Improving a minibinder for the RRM domain of mouse Dead end protein homolog 1

Target, Dead end protein homolog 1 (RRM domain, Mus musculus): CELTVDGLPLSLNRRALLLALQPFGPCLQETLLLPSPGSAPSQIALLKFSTHRAAAMAKKALVEGQSRLCGEQVAVEWLKP
Starting binder, the first parent: SSSSLLSVAFLAKLIPYRAKKYGSFKEMIKSFRSKEQKRVLKDNIREFREELSDEELTRQLREAGLPEEDIEILMKVVNEPD

A model of the two together, with the target as the first chain:
């Protein structure tokens, strides 16, 4: 039920992330952002959903670019399959 | 309503997950090159601090299994003046 979203901009805050994830809001239980160093500094988010189906739908939508995350390409992976 | 409960367990899980890429959380923090990266970390942790004292956050991180060294580093960054 947990996804990581890597490559988010440093300017993104938790409220903006929640707004971008609004279509999945009823099933989204928790979010957390953590900045990462690098040549193109970014943030990684951990997302927890109430069901595996909700997480899978969100993963698909994020990979396909159906949700706006500040126009950046992101890498979405299961934290734990 | 707006009080989605922030999970200390999430913080204790995400920190080691990401830090592993850099060898340790200490090395990850050393790799921050700008005040903006540190400020973003402080801001993210401040949401926890609105509901928890430093002592309580430390206790919950310890119970969640984050090593003492990593807790000390996190709290030092959060409490740095900027």
């Amino acid at each position: 039920c947990e996804l990581t979203v890597d490559g988010l901009p440093l300017s993104l805050n938790r409220r903006a992330l929640l707004l971008a994830l609004q279509p999945f809001g009823p099933c989204l239980q928790e979010t957390l952002l953590l900045p990462s160093p690098g040549s193109a500094p970014s943030q990684i988010a951990l997302l927890k959903f109430s069901t595996h189906r909700a997480a899978a739908m969100a993963k698909k939508a994020l990979v396909e670019g159906q949700s706006r995350l500040c126009g950046e390409q992101v890498a979405v992976e299961w934290l734990k399959p | 309503s707006s009080s989605s409960l922030l999970s200390v367990a999430f913080l204790a899980k995400l920190i080691p997950y990401r830090a592993k890429k850099y060898g340790s959380f200490k090395e990850m923090i050393k790799s921050f090159r700008s005040k903006e990266q540190k400020r973003v970390l402080k801001d993210n942790i401040r949401e926890f601090r609105e509901e928890l004292s430093d002592e309580e956050l430390t206790r919950q991180l310890r119970e969640a299994g984050l090593p003492e060294e990593d807790i000390e580093i996190l709290m030092k960054v959060v409490n740095e003046p900027d």

Every structure here, and every verdict that binding rises or falls, was computed; no measurement has confirmed any of them.

1. What is L5E + R18K + N44S likely to do to binding? Two swaps sit on the binder's first helix and one, N44S, on its third.

Result: Likely diminish it, and by a large margin, so the parent is unchanged. In the parent, R18 forms a salt bridge with target D6, hydrogen-bonds to S36 and rests against L34 and I44. N44 hydrogen-bonds to Q43 and to the backbone of L33, while L5 only grazes E30. The model finds no reliable placement for this mutant, so its new contacts can't be read. One plausible reason is charge: L5E brings a negative side chain near the target's negative E30. Lysine keeps the positive charge at 18, so charge alone doesn't explain any part that R18K plays.

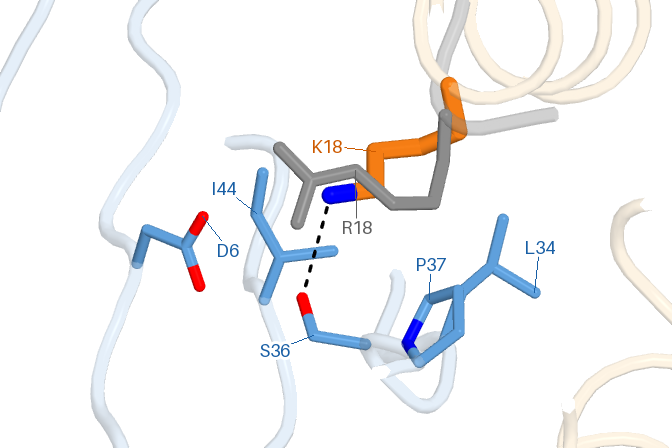
Close-up of R18K, with the old side chain in gray, the new one in orange and target residues D6, L34, S36, P37 and I44 in blue. Here and below, any dashes link polar atoms that lie close in one sampled model; the text follows the consensus of the predictions, so the two can differ.

2. Could you check whether E36D + L41V gives the target a stronger partner than the parent? Both swaps are on helix 3, and both shorten or trim a side chain while keeping its character.

Result: No, a much weaker one by prediction, and the parent stays. E36 lies against target L10, and L41 against P35. The mutant has no dependable modelled pose, so we can't see what replaces those contacts. Valine is smaller than leucine and may fill the space by P35 less well, but two such mild changes don't obviously account for so large a drop.

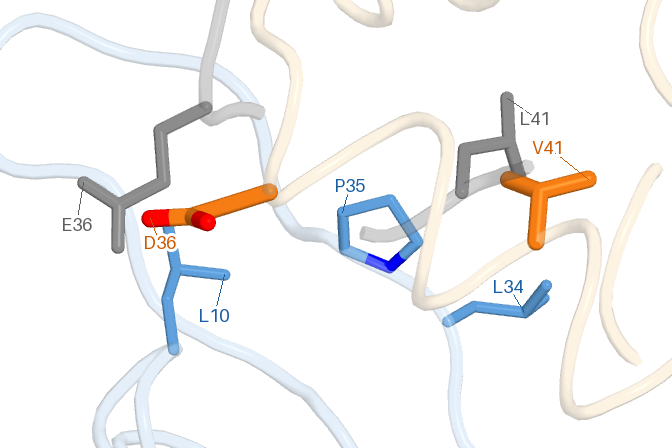
Close-up of E36D and L41V, with target residues L10, L34 and P35.

3. What verdict would you give Y17Q + Y22W + F32W for binding the target? Positions 17 and 22 are on helix 1; 32 is in the loop before helix 3.

Result: Unfavourable; predicted binding goes down sharply, and the parent is kept. Y17 touches target T4, I44 and L79. Y22 rests on P37 and hydrogen-bonds to its backbone, and F32 covers P35, S36 and P37. No trustworthy pose emerges for the mutant. Perhaps the larger tryptophans crowd the proline-rich stretch, though Y17Q also removes an aromatic ring, and the three effects can't be separated.

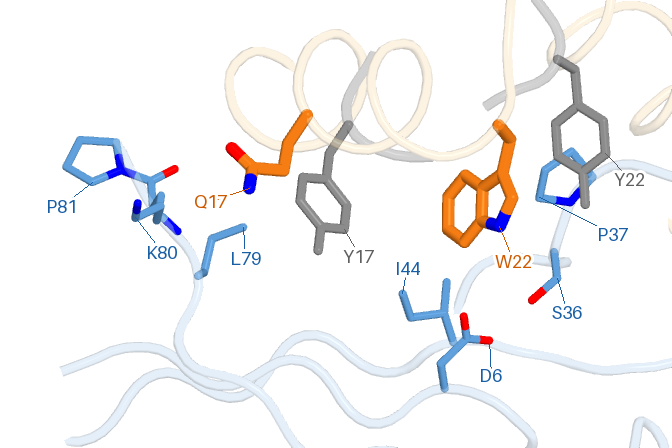
Close-up of Y17Q and Y22W, with target residues D6, S36, P37, I44, L79, K80 and P81.

4. What is F10Y + Y17H + N44F likely to do? Two aromatic residues on helix 1 change to other ring-bearing ones, and a polar residue on helix 3 becomes aromatic.

Result: Likely nothing; the prediction is about level, and the parent stays. Y10 gains a hydrogen bond to target E2 but gives up F10's contacts with E30, L32 and L47. H17 keeps T4 and L79 and loses I44. F44 spreads over L33, L34 and P35, yet N44's hydrogen bonds vanish, as does the salt bridge between binder E47 and target R14. The likeliest reading is a trade, with greasy contact gained at 44 and polar contact lost.

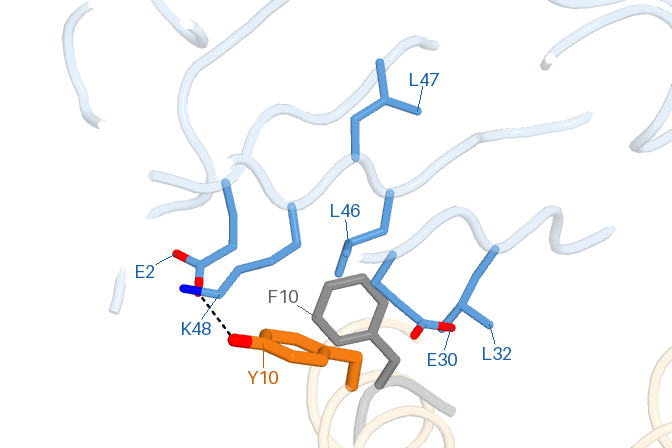
Close-up of F10Y, with target residues E2, E30, L32, L46, L47 and K48.

5. Is the S31R + L41A mutant a stronger partner for the target than the parent? S31 is on helix 2 and L41 on helix 3.

Result: No, a weaker one by prediction, so neither swap is carried forward. R31 still touches target P37, as S31 did, and A41 still touches P35, as L41 did. Away from the swaps, binder I15 loses its contact with L34. Alanine is much smaller than leucine, so the hold on P35 is probably thinner even though the contact survives.

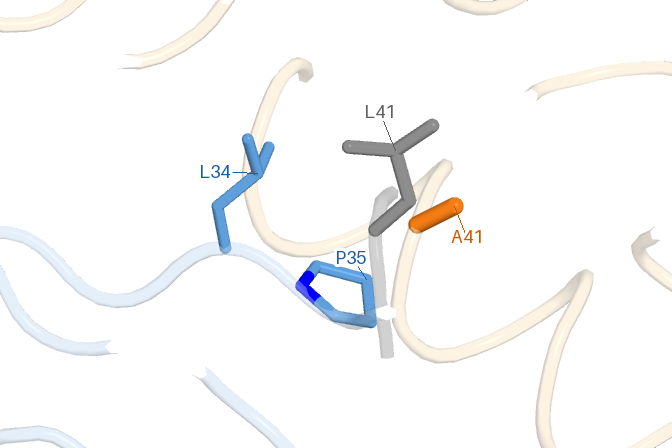
Close-up of L41A, with target residues L34 and P35.

6. What verdict would you give L14V + S31I? The first swap trims a greasy side chain in the middle of helix 1; the second puts a greasy one on helix 2.

Result: Unfavourable; predicted binding goes down, and the parent remains. L14 reaches four target residues, L32, L34, I44 and L46, whereas V14 reaches only L32 and L46. I31 rests on P37 just as S31 did. Nearby, R18 loses its salt bridge with D6, and Y17 loses I44. Valine's smaller size probably explains the shorter reach at 14, but the share of blame owed to S31I is unknown.

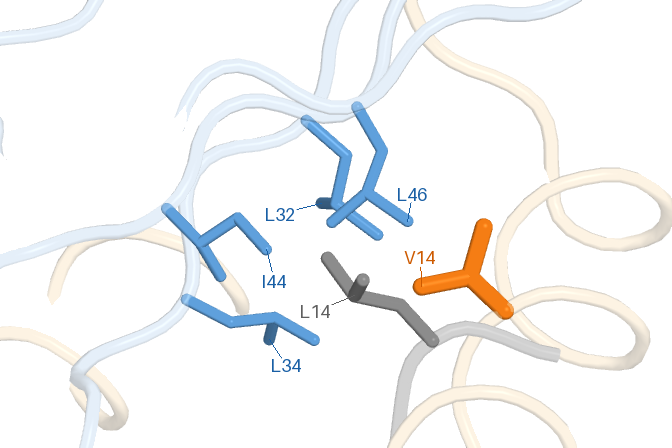
Close-up of L14V, with target residues L32, L34, I44 and L46.

7. What is L6Y + S7R likely to do to binding? These are neighbours near the start of helix 1.

Result: Likely nothing; the computed change is negligible, and the parent stays. L6 rests on target R14, but Y6 finds no steady partner. S7 only brushes E30, while R7 forms a salt bridge with it. That sounds like a gain, yet R7 also comes close to R14, another positive charge. Attraction on one side and repulsion on the other may roughly cancel.

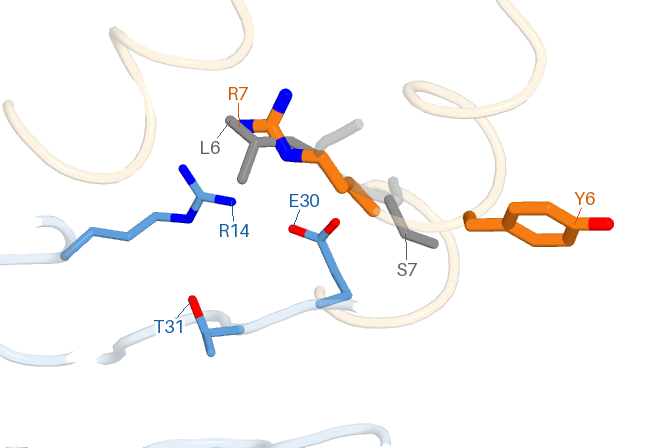
Close-up of L6Y and S7R, with target residues R14, E30 and T31.

8. Could you check whether L5M + I15H makes a better partner for the target? Both positions are on helix 1.

Result: No, a far weaker one by prediction, and the parent is retained. L5 merely skims target E30, while I15 sits against L34. The mutant's modelled pose is too uncertain to read. Histidine is more polar than isoleucine and probably suits a greasy neighbour such as L34 less well, though L5M changes at the same time.

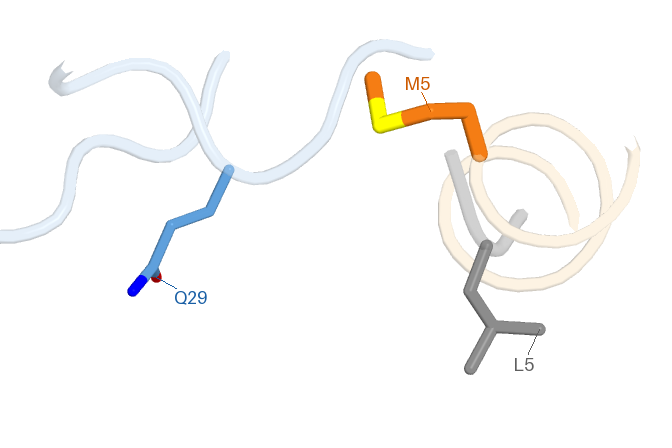
Close-up of L5M, with target residue Q29.

9. What verdict would you give L11Y + Y17K? On helix 1, one swap brings in a tyrosine and the other takes one away.

Result: Favourable; predicted binding goes up, and this mutant becomes the parent, carrying Y11 and K17. L11 touches only target L32. Y11 touches L32 and L33 and hydrogen-bonds to the backbone of L33. K17 gives up T4 and I44 but stays on L79 and hydrogen-bonds to its backbone. R18 loses its hydrogen bond to S36. Tyrosine pairs a ring with a polar group, which may suit a strand offering both greasy side chains and backbone. The two swaps came together, so neither takes sole credit.

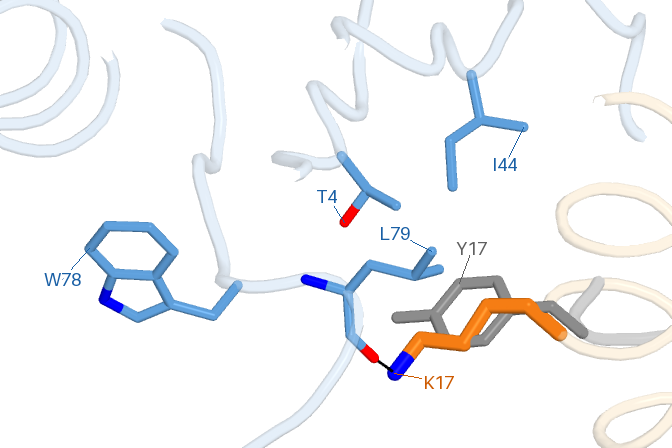
Close-up of Y17K, with target residues T4, I44, W78 and L79.

10. What is Y11T + E47F + F48A likely to do to the new parent? One swap is on helix 1 and two are on helix 3.

Result: Likely diminish it, by a wide margin, so Y11 stays. In the parent, Y11 holds L32 and L33, E47 makes a salt bridge with target R14, and F48 rests on L32. No reliable pose is available for the mutant. The swaps remove a negative charge facing R14 and two aromatic rings near L32, which is a reasonable explanation for the fall, though not one that singles out a position.

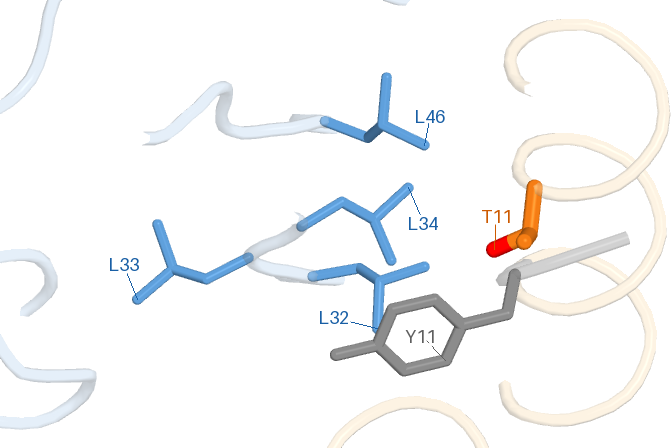
Close-up of Y11T, with target residues L32, L33, L34 and L46.

11. Does F32Q + E36S give the target a stronger partner? The first position is in the loop, the second on helix 3.

Result: No, a weaker one by prediction, and the parent is unchanged. F32 covers target P35, S36 and P37; Q32 keeps only P35. Position 36 grazes L10 before and after. Elsewhere, L5 gains backbone hydrogen bonding to T31, but Y11 loses its hydrogen bond to L33 and K13 leaves L79. Glutamine lacks the ring that phenylalanine lays against the prolines, which probably matters here.

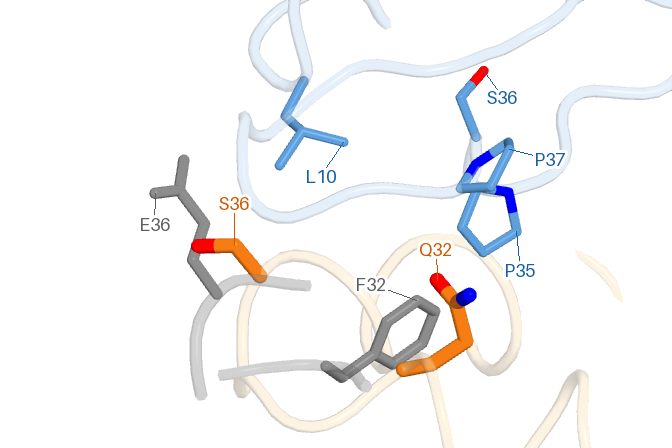
Close-up of F32Q and E36S, with target residues L10, P35, S36 and P37.

12. What verdict would you give L14A + R18M + Q37I? The first two are on helix 1, the third on helix 3.

Result: Unfavourable; predicted binding drops heavily, and the parent stays. L14 spans target L32, L34, I44, A45 and L46, while A14 only grazes three of them. M18 keeps L34 but has no charge to pair with D6. I37 touches P35 and loses Q37's hydrogen bond to the backbone of S36. The whole binder shifts on the target. Losing bulk at 14 and charge at 18 together may loosen its grip.

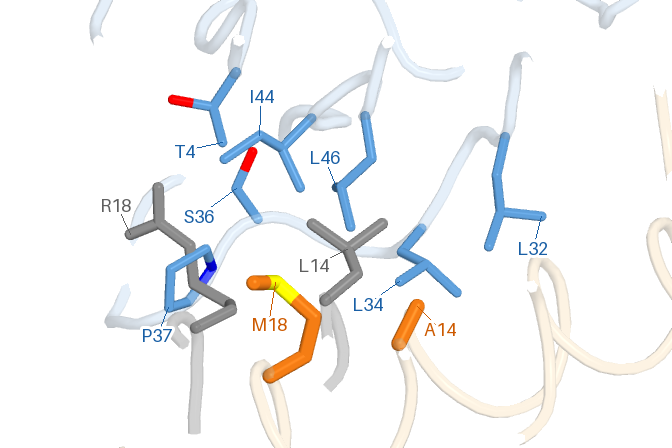
Close-up of L14A and R18M, with target residues T4, L32, L34, S36, P37, I44 and L46.

13. What is Y11N + L14W likely to do? Both are on helix 1, facing the target's strands.

Result: Likely diminish it, again severely, so Y11 and L14 remain. Y11 contacts L32 and L33, and L14 covers the greasy patch from L32 to L46. The mutant yields no pose worth trusting. Tryptophan is much bulkier than leucine and may not fit at 14, while asparagine gives up the ring at 11; the pair can't be untangled.

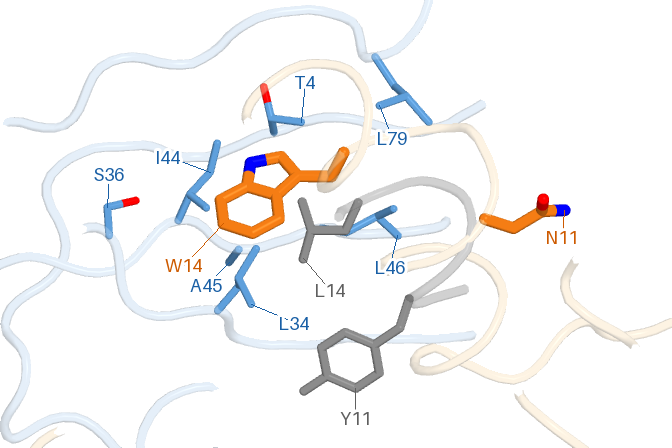
L14W and Y11N laid onto the earlier design's pose, with target residues T4, L34, S36, I44, A45, L46 and L79.

14. Is L14F + E36R a step up for the target's partner? A larger greasy residue goes in at 14, and a charge is reversed at 36.

Result: No, an equivalent one by prediction, so the parent stays. F14 touches L32, L46 and L79 but misses L34, I44 and A45. R36 rests on L10, which E36 only grazed. R18 regains a hydrogen bond to S36, while Y11 loses its own to L33. Phenylalanine is greasy enough to be a plausible substitute at 14, but the contacts reshuffle without a clear net gain.

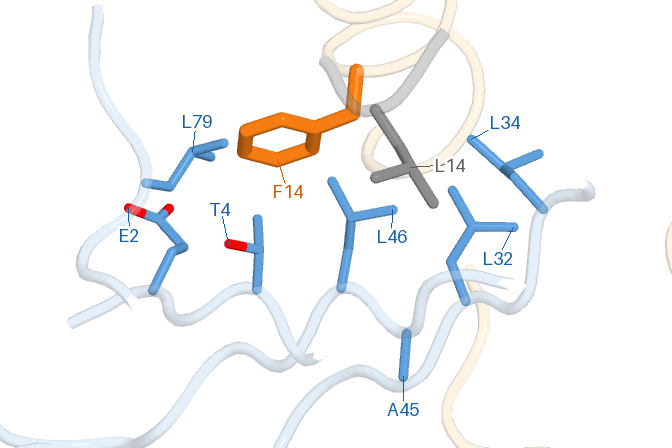
Close-up of L14F, with target residues E2, T4, L32, L34, A45, L46 and L79.

15. What verdict would you give F10L + S31G? A ring is removed from helix 1, and a side chain is all but removed from helix 2.

Result: Favourable; predicted binding goes up, and L10 and G31 join Y11 and K17 in the parent. L10 touches the same target residues as F10: E30, L32, L46 and K48. G31 only skims P37 and G38. L6 gains K48, yet L14 loses L32 and Y22 loses its hydrogen bond to P37. The contacts don't really explain the gain, and the two swaps can't be ranked.

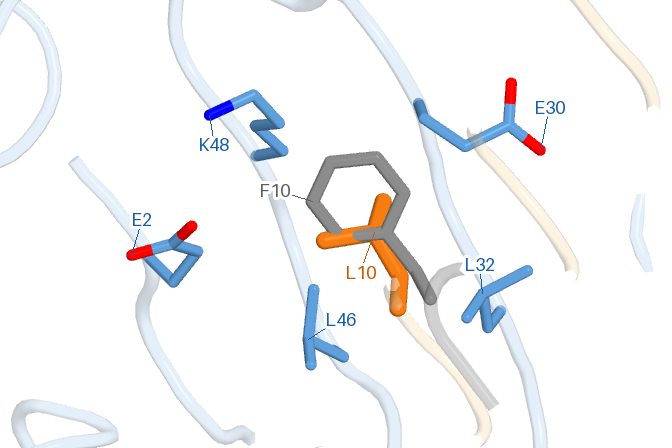
Close-up of F10L, with target residues E2, E30, L32, L46 and K48.

16. What is L14A + K17M likely to do to this parent? Both are on helix 1.

Result: Likely diminish it, by a large amount, and the parent is kept. L14 rests on target L34, I44 and L46; A14 reaches L32 and L46 only. M17 stays on L79, as K17 did, but is uncharged. Alanine's small size again looks like a probable weakness at 14, although K17M may contribute.

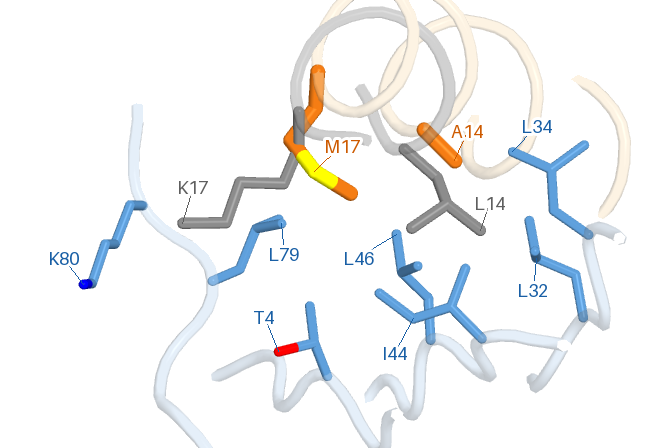
Close-up of L14A and K17M, with target residues T4, L32, L34, I44, L46, L79 and K80.

17. Could you check whether P16R + R33T + N44Q strengthens the partnership? These lie on helix 1, in the loop and on helix 3.

Result: Yes, a stronger partner by prediction, and all three swaps are carried forward. Positions 16 and 33 have no steady target contact before or after. Q44 keeps the hydrogen bond to the backbone of L33 and touches L32, though it loses Q43. K17 now hydrogen-bonds to the backbone of W78 and L79, while K13 loses its salt bridge with E2. Glutamine stays polar, which probably helps preserve the link to L33, but the gain belongs to the trio.

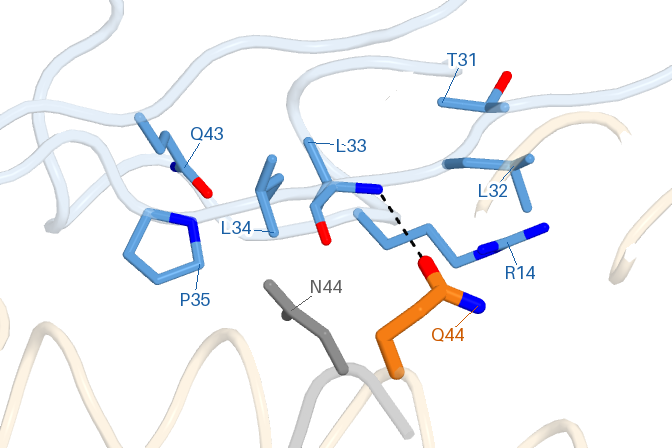
Close-up of N44Q, with target residues R14, T31, L32, L33, L34, P35 and Q43.

This last mutant is the overall best, predicted to bind far better than the starting design. It carries F10L, L11Y, P16R, Y17K, S31G, R33T and N44Q.

Final binder: SSSSLLSVALYAKLIRKRAKKYGSFKEMIKGFTSKEQKRVLKDQIREFREELSDEELTRQLREAGLPEEDIEILMKVVNEPD

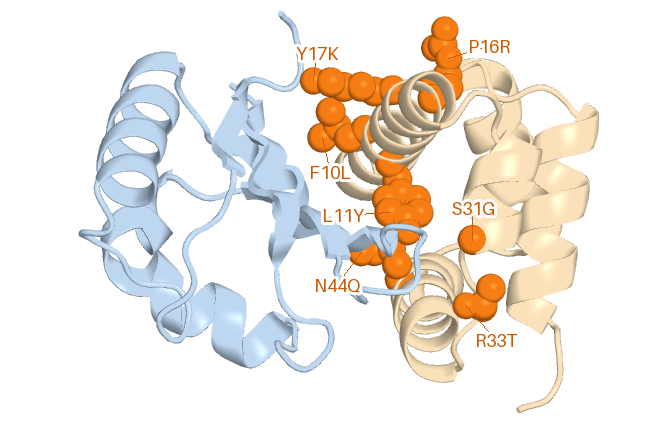
The whole final complex, with the target in pale blue, the binder in pale orange and the side chains that differ from the start as orange spheres.

So what does this target want from a binder? The predictions favor a first helix that lays greasy side chains on the strands. Position 14 is central: leucine is kept throughout, valine and alanine appear only in weaker mutants, tryptophan in a failed one, and phenylalanine in a level one. Position 10 takes leucine well, and 15 is best left greasy. At 11, tyrosine is favored over the smaller threonine and asparagine. Each of these swaps had company, so the lessons are leanings, not proofs.

Around that core, polar partners matter. Arginine at 18 faces D6, and both replacements tried there came in much weaker mutants. Lysine at 17 reaches the backbone near W78 and L79. At 44, glutamine keeps a hydrogen bond to L33, and E47 pairs with R14.

Along P35 to P37, the predictions favor keeping F32, Y22 and L41, with something small at 31: glycine came with a gain, arginine and isoleucine with losses. Position 36 remains unsettled. What to avoid, then, is shrinking the greasy core, forcing tryptophan into it, or giving up the charges that face D6 and R14.